# A nanobody against a hemerythrin domain protein from Actinospica

The starting design was a nanobody (VHH) that lay across the helices of a hemerythrin domain-containing protein from Actinospica, touching them with all three of its CDR loops.

Target sequence, possibly one domain of the protein: MPEGANAVTELRREHDAMEAMAARVASLEPCPERARLVHEVASRFLTHARAEQRFLYPALRRYLPAGGSDAVEQTRQDDAAEQIALSIDRAGEDSDAYEALVNQLMLDIQRHVATQETVLLPTLLDTCPPEDLNNLGRQLRAGLADEREGDA

Starting nanobody: QVQLVESGGSLVQPGGSLRLSCAASGRTDSILIVGWFRQAPGKEREFVAAIETSGGYTNYADSAKGRFTLSRDNTKNTVYLQMNSLKPDDTAVYYCAALILDLSRFFSELFNYWGQGTQVTVSS

Co-folded model of the target and the binder:
Amino acid sequence: MPEGANAVTELRREHDAMEAMAARVASLEPCPERARLVHEVASRFLTHARAEQRFLYPALRRYLPAGGSDAVEQTRQDDAAEQIALSIDRAGEDSDAYEALVNQLMLDIQRHVATQETVLLPTLLDTCPPEDLNNLGRQLRAGLADEREGDA
Amino acid sequence: QVQLVESGGSLVQPGGSLRLSCAASGRTDSILIVGWFRQAPGKEREFVAAIETSGGYTNYADSAKGRFTLSRDNTKNTVYLQMNSLKPDDTAVYYCAALILDLSRFFSELFNYWGQGTQVTVSS
């Protein structure tokens, strides 16, 4: 039983996984494997963002001093990244626009991770009671598992 | 590339105030986070405060909370650290650093550009 990791630890694990995938994309020349990885990291990021919108952003509103505006801005960034991911699919890997869109998505992921890891999550650790943070971690794990079973 | 120039370091008495400036030049549209760090003689460099440029989010080390305030002037690409109620323990070289989004630097140090530092000395 996993007492499990708290929400910050769970999100750091997700961020590490997404960064590892993004780094692999950035290290590869265009090829079918890279195109598969682009799709895989886009899908993982969007699933991650949905779980955050359901569970993390309400916690930001509740515990952080400017949490309402934090949640709105993070949601706006998530929506923008989703539009980039859709544009990648529509353009296809033979399009002149493909590489710029892929680079933008990788930068959006990097921004997401950097902002949360450097500012938002440390603030949440300071303001959220430990038991609430543990409960949030369980909600995030369960929410991520549901989203990934749906994608199978 | 990006250059960061700190200014405002000085000698002040305990209880005094200083405002440090970090002026950025070059490709400043790439800067996501500006941070302040400090290093006292014989100690490791430590985090003081950071501000995220797009949302204005801030984070302060325990030693800075309640005494130091970050702000920024986007028209001058400058971040300020207002330091109040200064103590001798605040004596250090203060460094400005930037976190710049860069696909070639995944898993490197988070802050990848640094200024040369400005000396703050608090003594009677």
């Amino acid at each position: 039983m996993p007492e499990g990791a708290n929400a910050v630890t769970e999100l750091r694990r997700e961020h590490d996984a997404m960064e590892a995938m993004a780094a692999r994309v950035a290290s590869l020349e265009p090829c079918p494997e890279r195109a598969r990885l682009v799709h895989e990291v886009a899908s993982r990021f969007l699933t991650h963002a949905r779980a955050e919108q359901r569970f993390l952003y309400p916690a930001l509103r509740r515990y952080l001093p400017a949490g309402g505006s934090d949640a709105v801005e993070q949601t706006r960034q998530d929506d923008a990244a989703e539009q980039i991911a859709l544009s990648i699919d529509r353009a296809g890997e033979d399009s002149d626009a493909y590489e710029a869109l892929v680079n933008q998505l990788m930068l959006d992921i990097q921004r997401h991770v950097a902002t949360q890891e450097t500012v938002l999550l440390p603030t949440l650790l300071d303001t959220c009671p430990p038991e609430d943070l543990n409960n949030l971690g369980r909600q995030l794990r369960a929410g991520l598992a549901d989203e990934r079973e749906g994608d199978a | 590339q990006v250059q960061l120039v700190e200014s405002g370091g000085s000698l002040v008495q305990p209880g005094g105030s200083l405002r440090l400036s970090c002026a950025a030049s070059g490709r400043t549209d790439s800067i996501l986070i500006v941070g302040w760090f400090r290093q006292a003689p014989g100690k490791e460099r430590e985090f003081v405060a950071a501000i995220e440029t797009s949302g204005g989010y801030t984070n302060y080390a325990d030693s800075a909370k309640g005494r130091f305030t970050l702000s920024r002037d986007n028209t001058k690409n400058t971040v300020y650290l207002q330091m109040n109620s200064l103590k001798p323990d605040d004596t250090a070289v203060y460094y400005c650093a930037a976190l710049i989004l860069d696909l070639s630097r995944f898993f490197s140090e988070l802050f990848n550009y640094w200024g040369q530092g400005t000396q703050v000395t608090v003594s009677s």

All structures and outcomes here were computed, and no experiment supports them. Residues are numbered sequentially along each chain rather than by an antibody scheme.

CDR3 supplied a row of hydrophobic side chains. Its L99 rested on target A114, L101 on target Q110 and R111, and L103 on target N103, M106 and L107, while the backbone of D102 hydrogen-bonded to target Q110. Further along the loop, F106 and F107 together covered target E19, A20, A22, A23 and Q110.

In CDR1, L32 met target R111 and I33 met target T118. In CDR2, E52 lay against target T115, and Y57 packed among target D70, T115, V119 and L120 while hydrogen-bonding to Q74. Binder N59 touched target V119 and bonded to the backbone of T118. Framework residue K65 formed a salt bridge with target D126.

Each design was made from, and compared with, the parent sequence, meaning the best one found up to that point.

## L32Y/F106W

The L32Y/F106W design came out behind in the prediction. Binder L32 had leaned on target R111, and binder F106 on target A22, A23 and Q110. The variant could not be placed with confidence, so its contacts were unknown. Both replacements were larger and may have crowded the helices, but either could have been responsible.

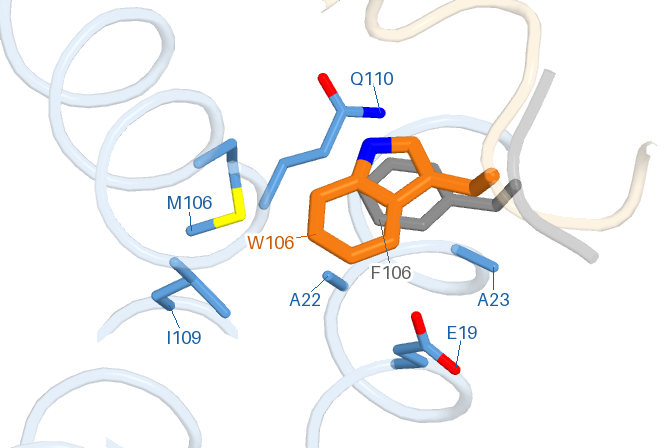
F106W beside target E19, A22, A23, M106 and Q110, with the old side chain in gray, the new one in orange and target residues in blue. Only one of the repeated predictions is pictured each time, with dashes for its possible hydrogen bonds; the text goes by what most predictions agree on, which may be fewer bonds.

## R105N

With R105N, the modelled interaction got weaker. This CDR3 arginine had made no consistent contact with the target, and the variant had no reliable binding geometry, so contacts did not explain the loss. An effect on loop shape or overall charge was possible.

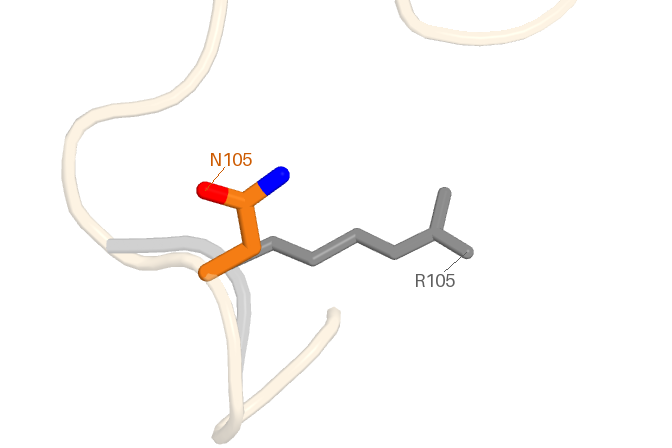
R105N in CDR3, with no target residue near enough to be drawn.

## I33V/T58K

I33V/T58K fell far behind the parent sequence in the prediction. Binder I33 had packed against target T118, whereas binder T58 only grazed target V119 and T123. Valine removed a carbon from a packing side chain, and lysine brought a long, charged one near uncharged residues. Either might have hurt, and no dependable complex emerged to suggest which.

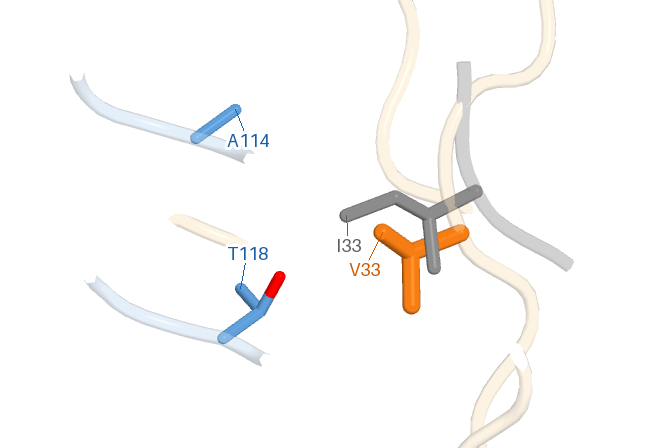
I33V next to target A114 and T118.

## E52D

E52D alone weakened the modelled interaction. The CDR2 glutamate had rested against target T115. Aspartate kept the negative charge but held it one methylene closer to the backbone. That shorter reach may have fitted less well with the loop as it then stood, although the variant's placement was too uncertain to show this.

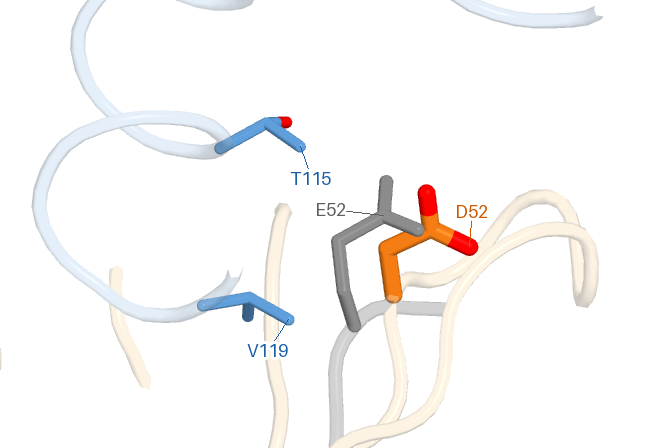
E52D near target T115 and V119.

## T58I

The prediction put T58I behind the parent sequence. The binder's threonine had brushed target V119 and T123, and the isoleucine variant gave no trustworthy arrangement. A more hydrophobic side chain might seem suited to a neighbouring valine, but the result suggested that threonine's hydroxyl or smaller size was more useful.

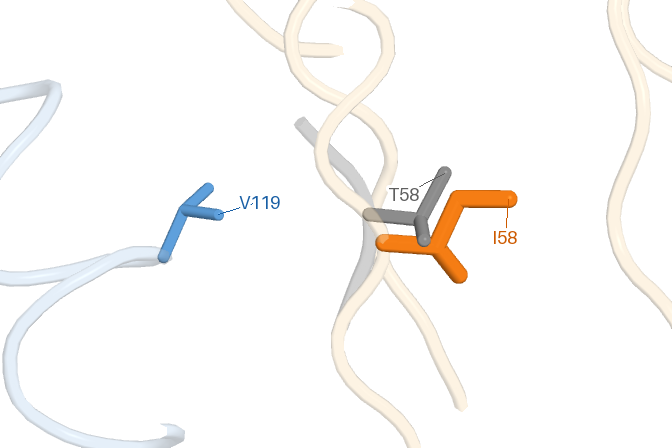
T58I beside target V119.

## S54K

S54K left the modelled interaction essentially unchanged and was not kept. The CDR2 serine had lightly touched target E73, Q77 and R111. Lysine could in principle have paired with that glutamate, but it found no lasting partner. Elsewhere, binder N59 gained packing against target P122, with no evident net benefit.

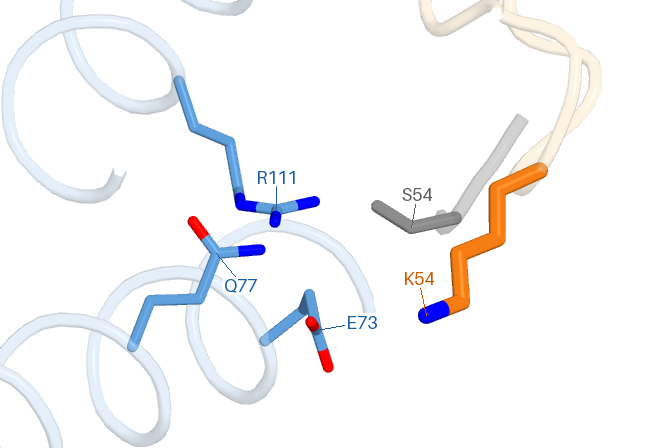
S54K with target E73, Q77 and R111.

## T58N/L99Y

Combining T58N and L99Y made the modelled interaction weaker. Binder T58 had sat at the edge of target V119 and T123, and binder L99 had packed against target A114. The new contacts could not be established. Tyrosine may have been too bulky so close to the helix, or asparagine a poor substitute for the branched threonine.

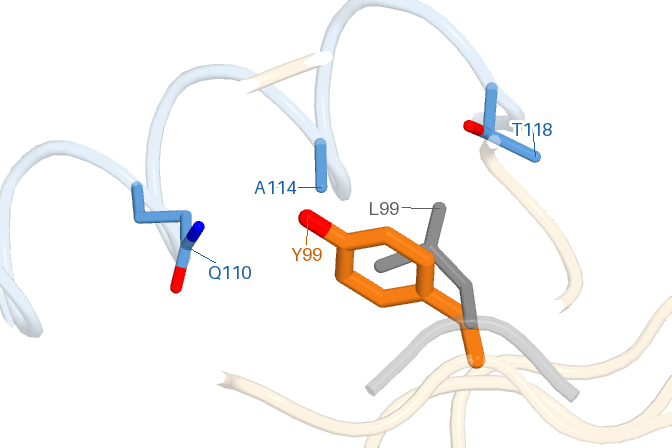
L99Y near target Q110, A114 and T118.

## D102N/L103G

D102N/L103G came out behind in the prediction. Binder D102 had bonded to target Q110 through its backbone, which asparagine could also do. Binder L103 had covered target N103, M106 and L107, and glycine both removed that side chain and added flexibility. Lost hydrophobic packing was thus a plausible cause, but the mutations were not separated and the variant had no well-defined position.

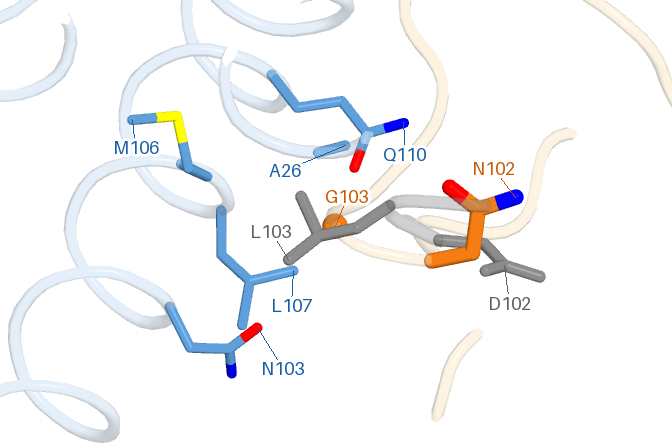
L103G and D102N with target A26, N103, M106, L107 and Q110.

## S108A

S108A made the modelled interaction stronger, and this design became the parent sequence. Neither serine nor alanine held a stable contact with the target, so the contacts offered no explanation. Alanine may have favored a CDR3 conformation that presented the neighbouring F106 and F107 well.

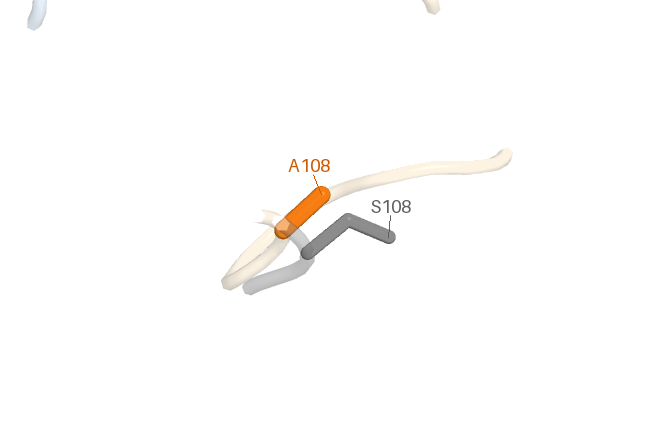
S108A in CDR3, with no target residue close enough to appear.

## L32A/L110Y

Added to S108A, L32A/L110Y came out ahead in the prediction, and both mutations were carried forward. Binder A32 gave up the leucine's packing on target R111. Binder Y110 skimmed target E117 as well as T118, which L110 had already brushed. In CDR2, S54 gained a hydrogen bond to target Q77, while N59 lost its bond to the backbone of target T118.

The leucine's contact with target R111 was evidently dispensable in this combination. The changes in CDR2 suggested that the nanobody had settled a little differently, though neither mutation could be credited alone.

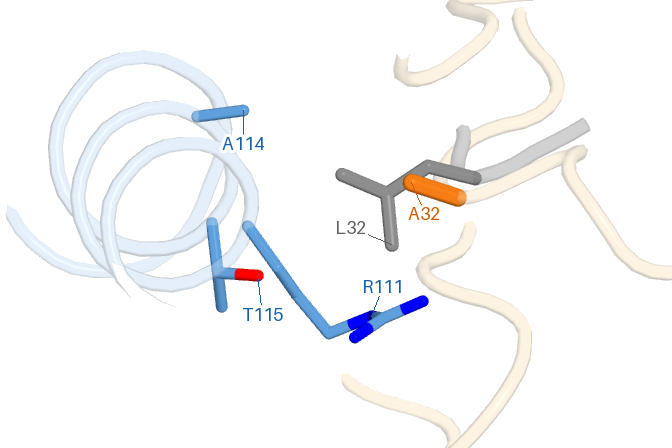
L32A beside target R111, A114 and T115.

## R105N/F107R

The modelled interaction became much weaker with R105N/F107R. In the parent sequence, binder R105 now grazed target Q110, and binder F107 lay on target E19 and A20. The variant could not be positioned reliably. Arginine offered a charge complementary to target E19, but probably replaced the flat, nonpolar ring poorly. R105N had already been unfavorable alone and may have shared the blame.

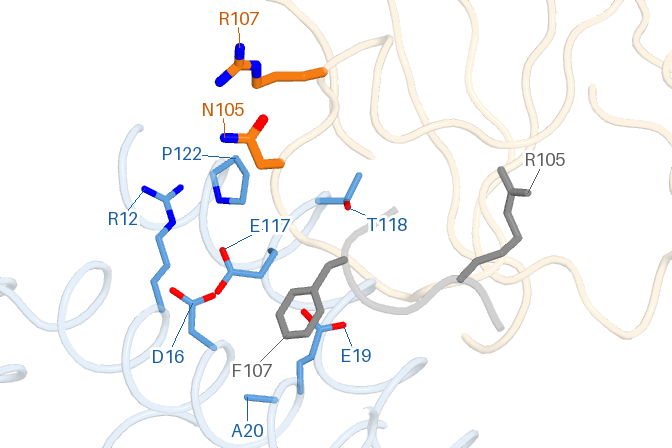
F107R and R105N laid onto the earlier design's pose, near target R12, D16, E19, A20 and E117.

## I33Q/N59Y

I33Q/N59Y finished far behind in the prediction. Binder I33 had packed against target A114 and T118, and binder N59 against target V119. Glutamine put a polar amide where methyl groups had met, while tyrosine demanded much more room. With no credible complex, both explanations remained inferences, although the large loss echoed the earlier design that altered I33.

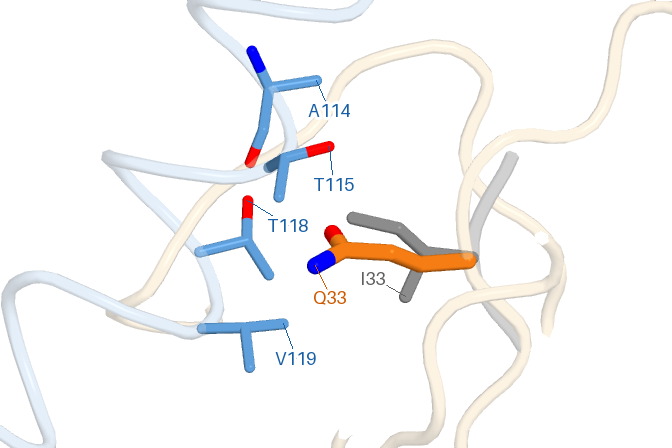
I33Q overlaid on the earlier design's pose, with target A114, T115, T118 and V119.

## R105E

Reversing a charge with R105E greatly weakened the modelled interaction. The arginine's slight contact with target Q110 seemed too little to account for this, and the variant's contacts were unresolved. The target was acidic overall, so a longer-range electrostatic effect was plausible. That would fit the loss with neutral asparagine and the larger loss with glutamate, though they arose from different parent sequences.

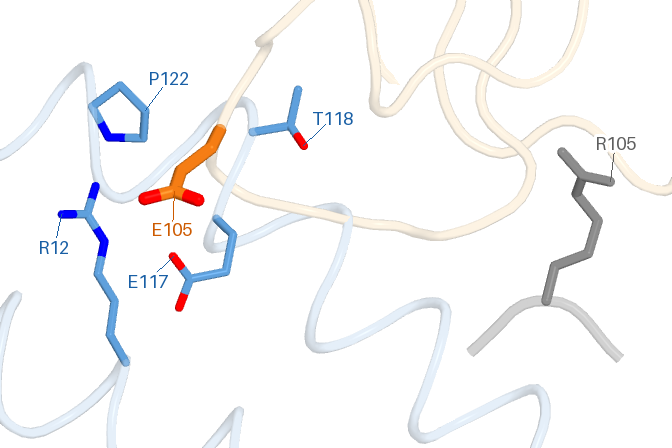
R105E placed on the earlier design's pose, with target R12, E117, T118 and P122.

## S54Y/F107L

In the prediction, S54Y/F107L came out far behind. Binder Y54 packed against target Q77 and R111 but gave up the serine's hydrogen bond to Q77. Binder L107 made only glancing contact with target E19 and A23, whereas phenylalanine had packed on E19 and A20. Either loss could have mattered. Together with the F107R design, this hinted that the site favored a broad aromatic ring.

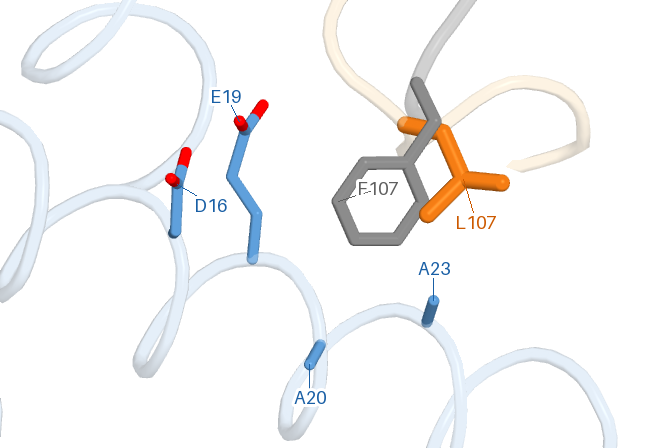
F107L beside target D16, E19, A20 and A23.

## L101Y/F106M

L101Y/F106M gave a much weaker modelled interaction. Binder L101 had lain along target Q110 and R111, and binder F106 had spanned target E19, A22, A23 and Q110, bridging separate helices. The variant found no convincing placement. Flexible methionine may have filled that space less well than a rigid ring, or tyrosine may have overfilled the leucine's site.

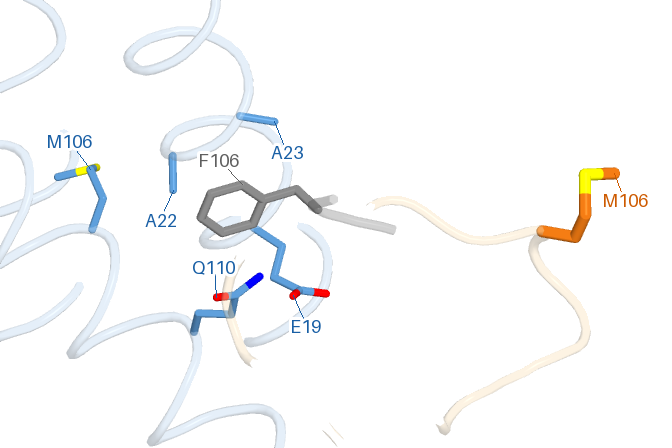
F106M superimposed on the earlier design's pose, among target E19, A22, A23, M106 and Q110.

## E52D/G55V

With E52D/G55V, the modelled interaction got much stronger, and the pair was kept. Binder D52 retained the packing on target T115. Where G55 had scarcely reached target E73, the valine packed against target D70, E73 and Q74, probably using the methylene groups of these polar side chains.

Target R111 also gained hydrogen bonds from binder T53 and the backbones of binder D29 and I31. In exchange, binder I33 lost its contact with target A114, S54 its bond to target Q77, and Y57 its packing on target E73.

Since E52D alone had been unfavorable, valine was a tempting explanation. However, G55V was never tried alone and the parent sequence had changed in between, so the gain belonged to the pair in this background.

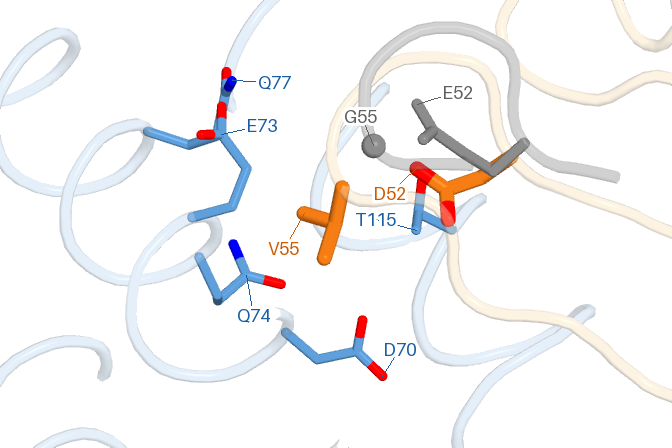
G55V and E52D with target D70, E73, Q74, Q77 and T115.

## L32A/E52D/G55V/S108A/L110Y

The best design carried these five mutations. It came out far ahead of the starting nanobody in the prediction, with a confidently modelled interface.

Final sequence: QVQLVESGGSLVQPGGSLRLSCAASGRTDSIAIVGWFRQAPGKEREFVAAIDTSVGYTNYADSAKGRFTLSRDNTKNTVYLQMNSLKPDDTAVYYCAALILDLSRFFAEYFNYWGQGTQVTVSS

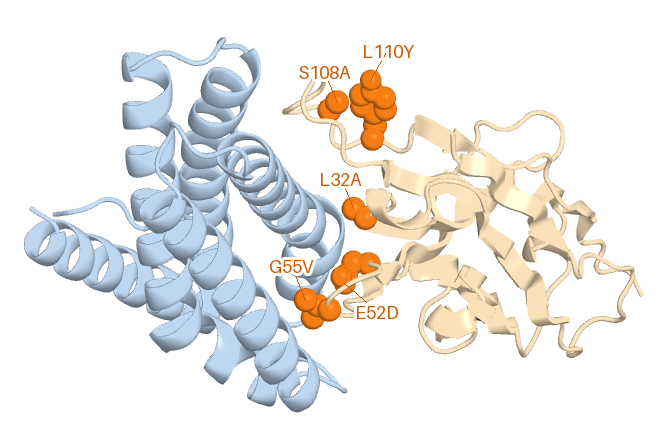
The whole final complex, with the target in pale blue, the binder in pale orange and side chains that differ from the start as orange spheres.

## What the target wants from a binder

The predictions favored a hydrophobic CDR3, with leucine at 101 against target Q110 and R111, leucine at 103 against target M106 and L107, and phenylalanines at 106 and 107 over the alanine-rich target stretch from E19 to A23. Arginine at binder position 105 and alanine at 108 were preferred despite little direct contact.

In the other loops, the predictions favored isoleucine at 33 against target T115, T118 and V119, and valine at 55, paired with aspartate at 52, against target D70, E73 and Q74. Alanine at binder position 32 was favored together with tyrosine at 110. Binder Y57, never mutated, combined broad packing with a hydrogen bond to target Q74.

Polar contacts completed the modelled interface. Binder D29, I31 and T53 bonded to target R111, binder T58 and N59 to target T123, and the backbones of binder D102 and F107 to target Q110 and E19 respectively. Binder K65 kept its salt bridge with target D126. Binder D62 near target D126 and binder E109 near target E19 remained as like-charge pairs whose cost was untested.

The predictions argued against removing or reversing the binder's charge at 105 and against replacing its T58. They also disfavored designs that altered binder I33, L99, L101, L103, F106 or F107, although each of these was changed only alongside another mutation.